Client: The target is the tRNA threonylcarbamoyladenosine biosynthesis protein TsaE from Asticcacaulis.

Target sequence: MTFSESDDCFLADDGATAEWGAWLATQLKAGDVVYLLGDLGAGKSTLARGLIRALTTPDEDVPSPTFTIVQTYEGRDFDIAHFDLYRLTDPEEVHEIGLFELADTHLCLIEWPQRLGHFAFDAPWIVRLKEEAAGRRVTLERPVA

Starting minibinder sequence: QSEEEEREFEEAQEEHLRTQRRILRRLARLRRRLKAAGGNDAELKREIREAFRELRRVSREFIAYKREYERRNAQ

Predicted structure:
Amino acid sequence: MTFSESDDCFLADDGATAEWGAWLATQLKAGDVVYLLGDLGAGKSTLARGLIRALTTPDEDVPSPTFTIVQTYEGRDFDIAHFDLYRLTDPEEVHEIGLFELADTHLCLIEWPQRLGHFAFDAPWIVRLKEEAAGRRVTLERPVA
Amino acid sequence: QSEEEEREFEEAQEEHLRTQRRILRRLARLRRRLKAAGGNDAELKREIREAFRELRRVSREFIAYKREYERRNAQ
């Protein structure tokens, strides 16, 4: 196994990306918020799948959240909400759909957190993926109090 | 034709987003009511569980539709 325990590492392929996601899952609990950043094709879906399967089952169907606002998963110890906020063009909708209420009881994985505007969370985990050579680079910013 | 299928898919996407918003707003209201009741209302808990199941169901149904659309339009 070559996935890194560091906050900045190279991920050679989809397998490594999924394994890094699974490792990150071990650091998380209900109430945590993870911003997942990266361009299309940067490996966000692969990372999210590894993370969510580590908290649910190895065969959990974790499709891309494209054209959906949220998908929820029943985890072994706590539930997960995987958001794609691309279609949330008015930040005020965040309160209407109860995103903050979900974050009280779920691990929330948020794609397109830029849509939150001034409603951004105080202390998210921030995961950035960027294509690099034949693989990708992941960086992790841990929550700051 | 291809353009008509695209338009139909776009309409289905918009309806799906409207449906998800409706369920999420209902969930938000139910969860706020449960919190105001001190977290101890069995009927509200049941309604919340049912709303989460519906949210999962409609999401999975749309994803299946999207996958079928993409399969037919691959090329």
């Amino acid at each position: 196994m070559t996935f890194s325990e560091s906050d900045d590492c190279f991920l050679a392929d989809d397998g490594a990306t999924a394994e890094w996601g699974a490792w990150l899952a071990t650091q998380l609990k209900a109430g945590d918020v993870v911003y997942l950043l990266g361009d299309l094709g940067a490996g966000k879906s692969t990372l999210a799948r590894g993370l969510i399967r580590a908290l649910t089952t190895p065969d959990e169907d974790v499709p891309s959240p494209t054209f959906t606002i949220v998908q929820t998963y029943e985890g072994r110890d706590f539930d997960i909400a995987h958001f794609d906020l691309y279609r949330l063009t008015d930040p005020e909708e965040v309160h209407e759909i109860g995103l903050f209420e979900l974050a009280d009881t779920h691990l929330c994985l948020i794609e397109w957190p830029q849509r939150l505007g001034h409603f951004a969370f105080d202390a998210p985990w921030i995961v950035r993926l960027k294509e690099e050579a034949a693989g990708r680079r992941v960086t992790l910013e841990r929550p700051v109090a | 034709q291809s353009e008509e299928e695209e338009r139909e898919f776009e309409e289905a996407q918009e309806e799906h987003l409207r449906t998800q918003r409706r369920i999420l707003r209902r969930l938000a209201r139910l969860r706020r009511r449960l919190k105001a009741a001190g977290g101890n209302d069995a009927e509200l808990k049941r309604e919340i569980r049912e709303a989460f199941r519906e949210l999962r169901r409609v999401s999975r149904e749309f994803i299946a539709y999207k996958r079928e659309y993409e399969r037919r339009n691959a090329q």

Consultant: Every structure and binding outcome discussed here is computationally predicted rather than measured.

Client: The first round makes L24V+R60M in the binder. How does it fare?

Consultant: It is a far poorer predicted binder, so the starting design remains the reference. On helix 1, L24 touches target I69, V70 and I97, whereas the shorter valine reaches I97 and G98. On helix 2, methionine gives up R60's salt bridges to target E60 and D61. Either loss could matter.

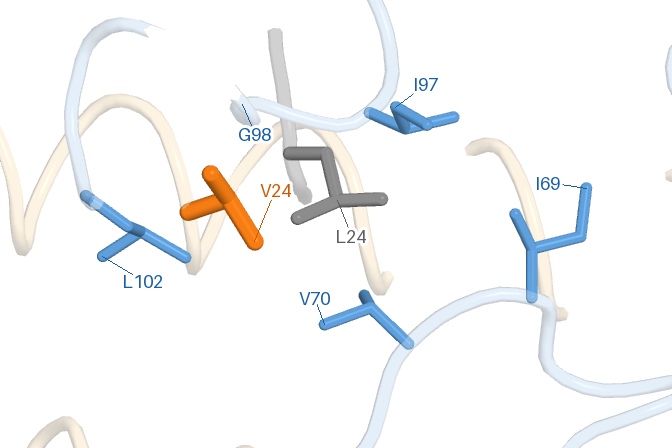
L24V is shown near target I69, V70 and I97, with the old side chain gray, the new one orange and target residues blue. The close-ups each come from a single predicted structure, whose polar contacts are dashed; the text counts only contacts that most of the models share.

Client: What about Q13H, on helix 1?

Consultant: The calculation favors it, and it becomes the reference. Glutamine simply rests against target F67. Histidine keeps that contact, hydrogen-bonds to the F67 backbone and reaches target R87. Its ring offers both a flat surface and polar nitrogens, which probably suits this site.

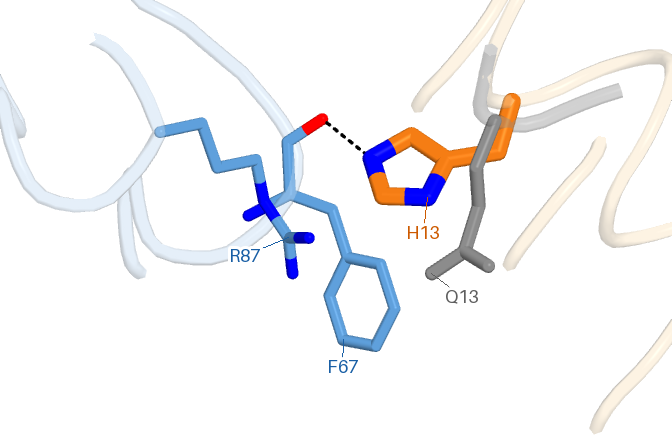
Q13H is shown beside target F67 and R87.

Client: How does R25Y+A28E+K66S compare?

Consultant: It is predicted to impair binding severely and is dropped. Tyrosine hydrogen-bonds to target E93 but cannot replace R25's salt bridges to E93 and E96. Binder position 28, previously at the edge of contact, now puts a negative charge near target E101. Serine, like K66, touches target F67. A poorer charge match with this acidic surface is plausible, though no mutation is isolated.

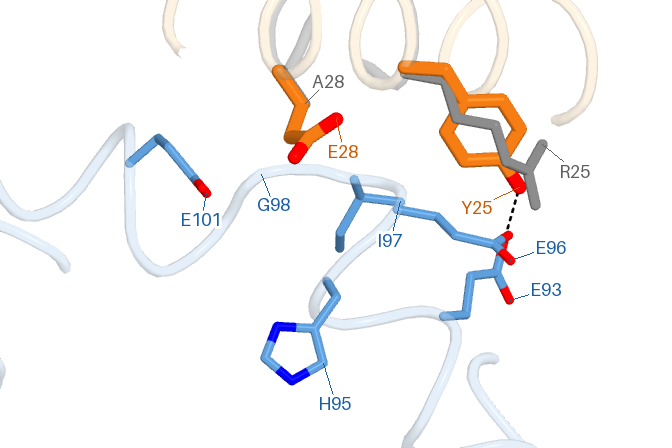
R25Y+A28E is shown with target E93, E96, I97 and E101.

Client: And F9L+R32Y+I63L?

Consultant: That set is strongly disfavored by the calculation. Binder position 9 loses its contact with target F67, and position 32 loses its salt bridge to target E101 and hydrogen bond to the H95 backbone. L63 still meets target P63 and adds Q71, so the visible losses point mainly to helix 1.

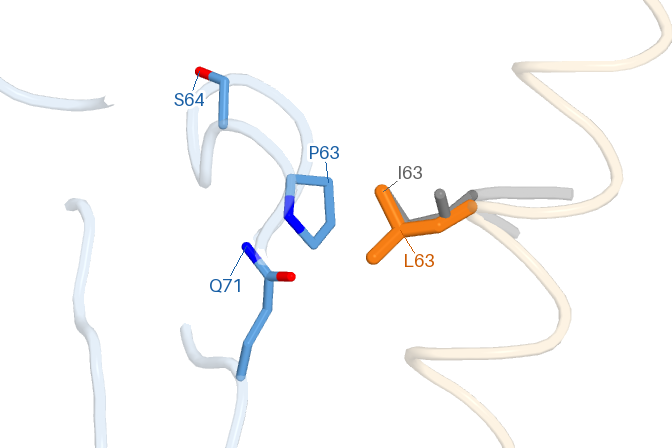
I63L is shown near target P63, S64 and Q71.

Client: What happens with R21K+R31M+K66L?

Consultant: This is a better predicted binder, and all three mutations carry forward. K21 keeps the salt bridge to target E93, though the hydrogen bond to the R87 backbone goes. M31 exchanges hydrogen bonds to target E101 and T105 for packing against E101 and L102. L66 replaces lysine against target F67. Better nonpolar contact may explain the gain, but the credit cannot be divided.

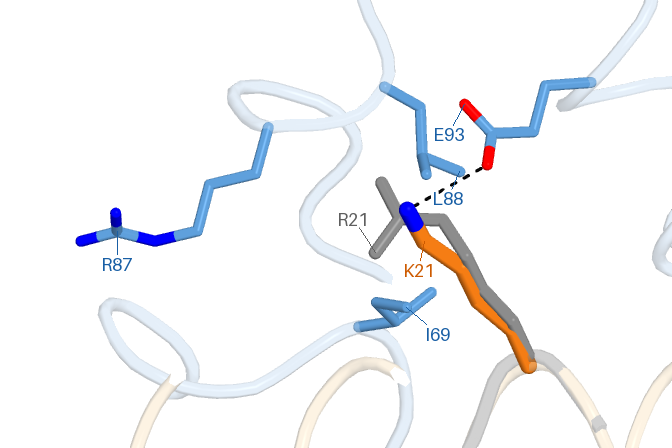
R21K is shown with target I69, R87 and E93.

Client: Does R25K change anything?

Consultant: It is predicted to be neutral, so the reference keeps R25. Arginine pairs with target E93 and E96, while lysine pairs with E96 and lies against I97. Either positive side chain appears adequate beside this acidic helix.

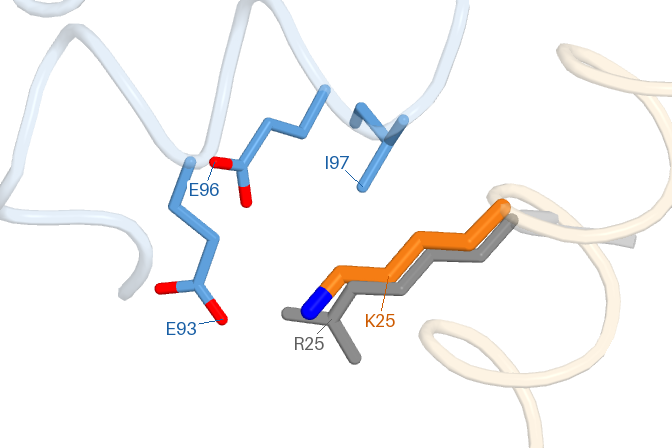
R25K is shown beside target E93, E96 and I97.

Client: Next is H16Y+I63V. What is the prediction?

Consultant: Predicted binding is about the same, and neither is kept. Tyrosine retains histidine's contact with target T68 and adds a hydrogen bond, while valine still reaches target P63. Elsewhere, binder L55 and F62 lose contacts, perhaps offsetting any gain.

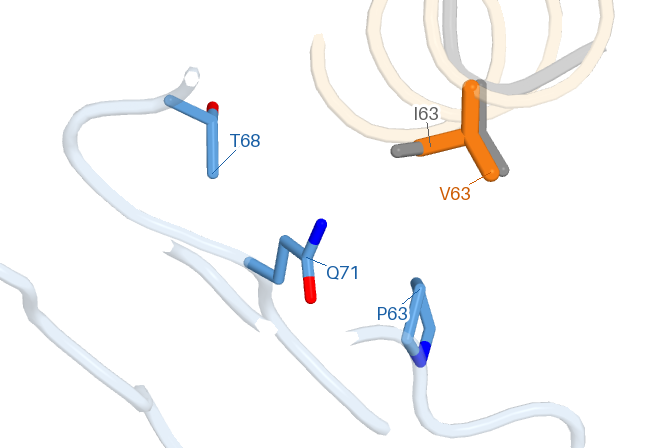
I63V is shown near target P63, T68 and Q71.

Client: How about L24M+R67H?

Consultant: The pair is predicted to be deleterious. Methionine preserves leucine's contacts with target V70 and I97 and extends to F83. On helix 2, histidine loses the salt bridge from binder R67 to target D61. That is the more obvious liability, although this round cannot separate the mutations.

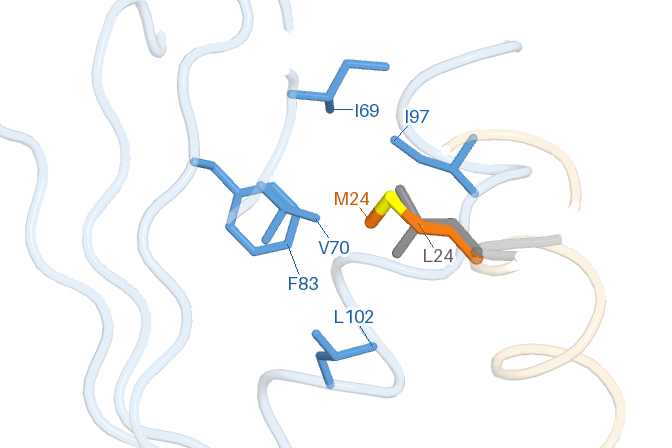
L24M is shown among target V70, F83 and I97.

Client: And R67H alone?

Consultant: It is also predicted to impair binding, so R67 stays. The salt bridge to target D61 disappears with no other contact changes. Histidine is shorter and mostly uncharged, which likely makes it a poor partner for aspartate. This could account for the previous round, leaving L24M's own effect unsettled.

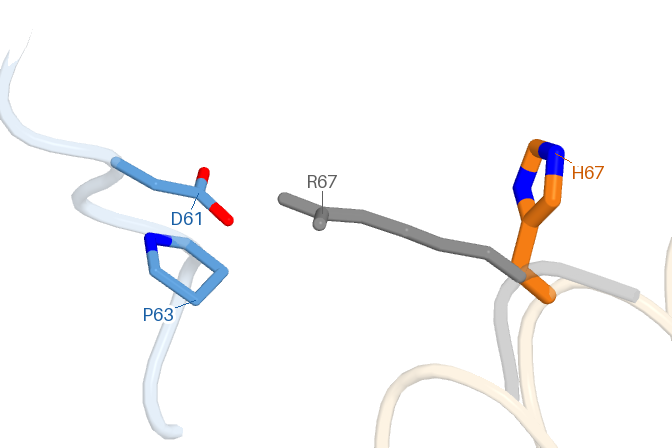
R67H is shown with target D61 and P63.

Client: What does Q20G+R56K do?

Consultant: The calculation has no clear preference, so the reference stands. Glycine removes Q20's hydrogen bonds to the backbone of target I69 and V70. Lysine loses R56's salt bridge to target E60 and only grazes T72. Meanwhile, binder R60 regains its pairing with target D61, which may compensate.

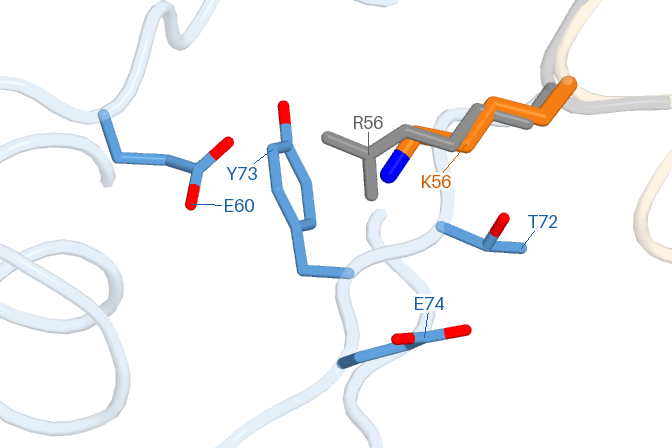
R56K is shown near target E60, T72 and E74.

Client: Where does K21G+F52I land?

Consultant: It gives a poorer predicted binder. Glycine forfeits K21's salt bridge to target E93 and most of its contact with I69. On helix 2, F52 lies against target L102 and H106, while isoleucine scarcely reaches the surface. Both mutations remove contact, so either may contribute.

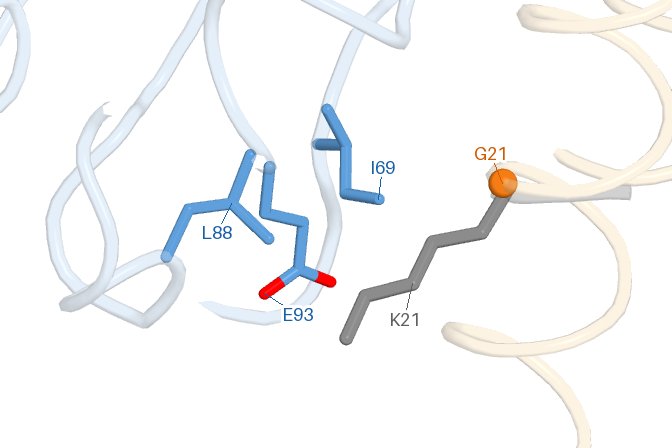
K21G is shown with target I69, L88 and E93.

Client: What about I63M?

Consultant: Its predicted effect is neutral, and isoleucine stays. Methionine touches target P63 just as isoleucine and valine do, suggesting that this helix 2 position accepts nonpolar side chains of several shapes.

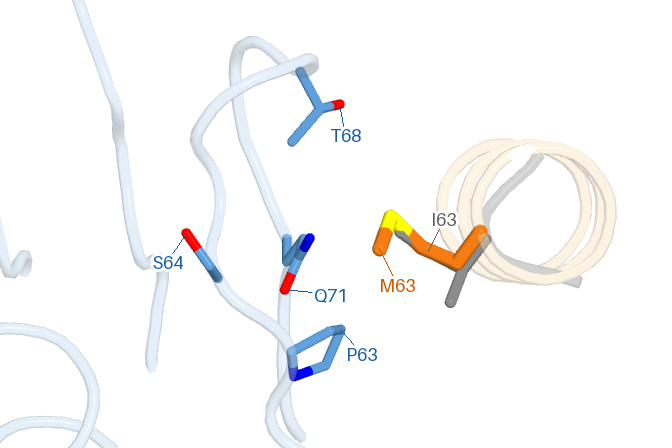
I63M is shown beside target P63, T68 and Q71.

Client: How does H13K+L66P fare?

Consultant: The calculation strongly disfavors it. Lysine still touches target F67, but loses histidine's backbone hydrogen bond and brings positive charge near target R87. Proline abandons L66's contact with F67 and may distort helix 2, which would fit neighboring binder R67 losing its salt bridge. Both are plausible causes.

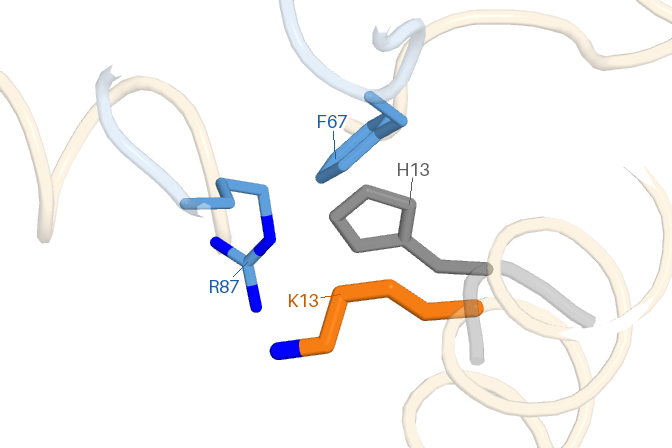
H13K is shown with target F67 and R87.

Client: And M31S+R32E, on helix 1?

Consultant: Together they are predicted to impair binding. Serine still touches target E101 but lacks methionine's reach to L102. At binder position 32, glutamate replaces a salt bridge to target E101 with a like charge. Lost packing and repulsion may both play a part.

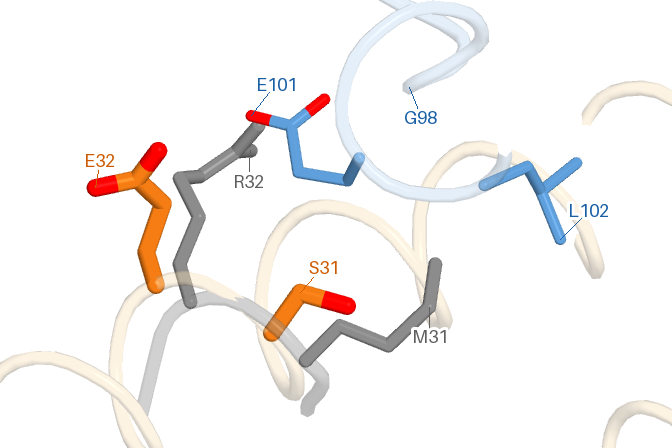
M31S+R32E is shown near target G98, E101 and L102.

Client: What is the outcome for Q20V+S59N?

Consultant: It is predicted to improve binding and becomes the reference. Valine keeps contact with target I69 while giving up glutamine's backbone hydrogen bonds. On helix 2, S59 hardly reaches target V70, but asparagine hydrogen-bonds to its backbone and nestles against T68 and Q71. Helix 2 thus seems to take over bonding to this strand, though neither mutation is assessed alone.

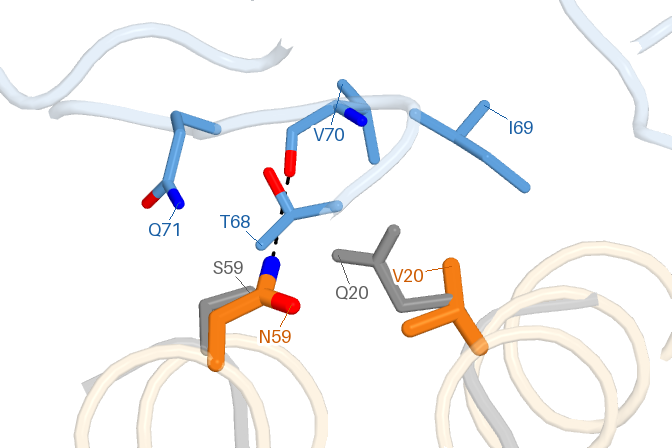
Q20V+S59N is shown along target T68, I69, V70 and Q71.

Client: How does F62H compare?

Consultant: It is predicted to be deleterious. Both side chains only brush target F67, so direct contacts explain little. Elsewhere, binder F9 loses contact with F67 and H13 loses its hydrogen bond there, suggesting an indirect effect.

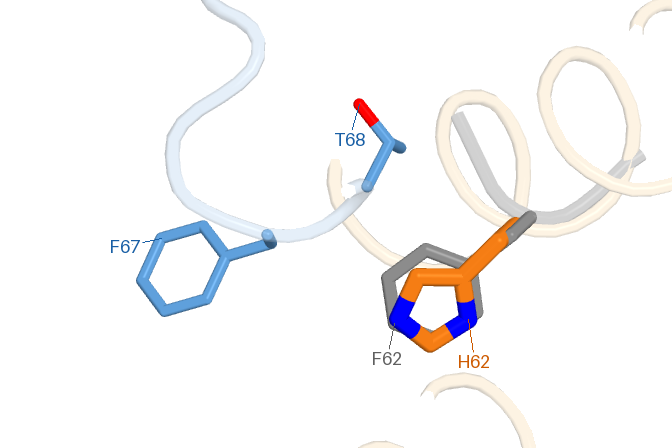
F62H is shown near target F67 and T68.

Client: What about L24F+K35Y+I63L?

Consultant: The result is a far poorer predicted binder. Phenylalanine keeps L24's contacts and adds target L102, and L63 touches the same residues as isoleucine. However, tyrosine removes K35's salt bridge to target D104, and binder R67 separates from target D61. Those losses may dominate, although a poor fit of either nonpolar replacement remains possible.

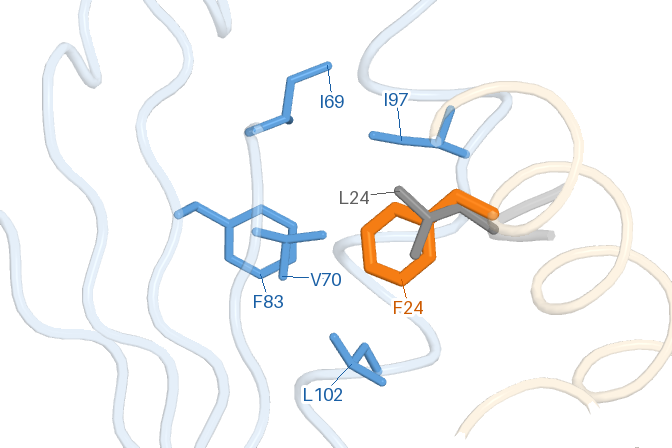
L24F is shown among target V70, I97 and L102.

Client: What happens with the reversion H13Q?

Consultant: The calculation disfavors it, so histidine stays. Glutamine touches target F67 but loses the backbone hydrogen bond and the contact with R87. This mirrors the second round, supporting histidine in two different sequence backgrounds.

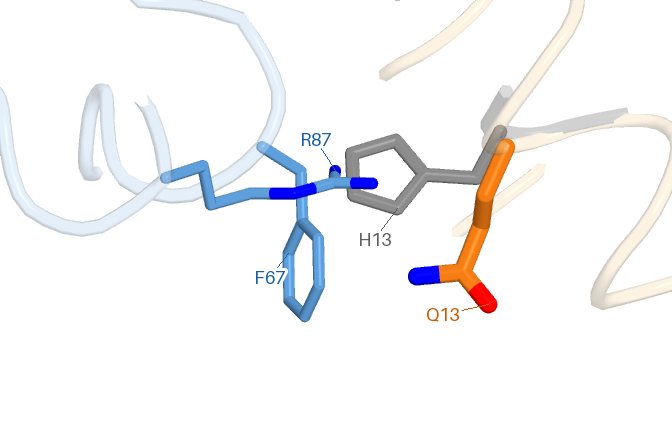
H13Q is shown beside target F67 and R87.

Client: And V20Y?

Consultant: It is predicted to impair binding. Tyrosine trades valine's contact with target I69 for T68 and V70, including a hydrogen bond to the V70 backbone. Binder H16, K21 and L55 each lose some packing, so the bulky ring may displace its neighbors.

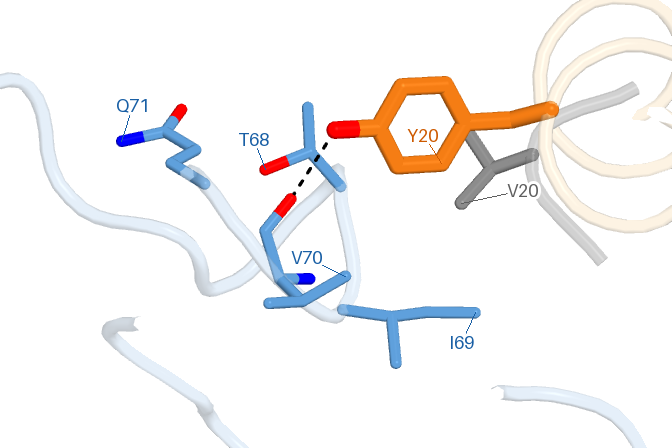
V20Y is shown with target T68, I69, V70 and Q71.

Client: Which design is best overall?

Consultant: The reference from the fifteenth round, carrying Q13H+Q20V+R21K+R31M+S59N+K66L. It is a far better predicted binder than the start, and its interface is modelled with confidence.

Final sequence: QSEEEEREFEEAHEEHLRTVKRILRRLARLMRRLKAAGGNDAELKREIREAFRELRRVNREFIAYLREYERRNAQ

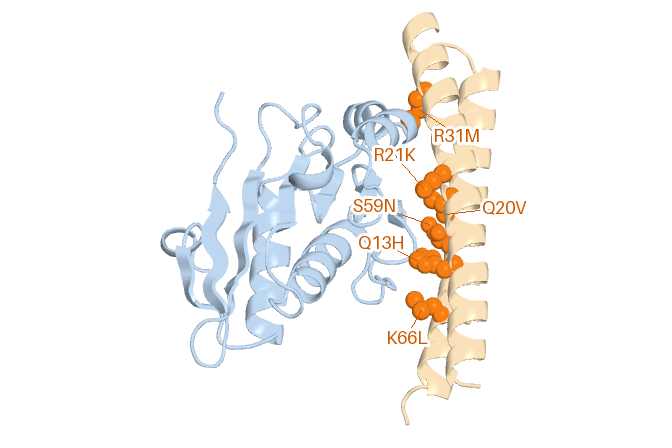
The final complex is shown with the target pale blue, the binder pale orange and side chains that differ from the start as orange spheres.

Client: So what does this target want from a binder?

Consultant: Around the target's F67 loop, the predictions favor histidine at binder position 13, the best-supported choice, with nonpolar F9 and L66 against the target ring. They also prefer phenylalanine to histidine at binder position 62, despite its marginal contact.

Along target I69 to Q71, they favor compact V20 together with N59, which bonds to the backbone. Binder L24 spans target V70 and I97, while M31 and F52 cover target L102. Designs that shorten these three hydrophobic side chains fare worse, though always alongside other mutations. Binder position 63 appears more tolerant.

For the acidic surface, the predictions favor positive partners: binder K21 and R25 for target E93, R32 for E101, K35 for D104 and R67 for D61. Only at position 67 is loss of the charge examined alone. They argue against acidic residues near target E101, lysine at binder position 13, tyrosine at 20 and proline within helix 2, with only the tyrosine isolated as a cause.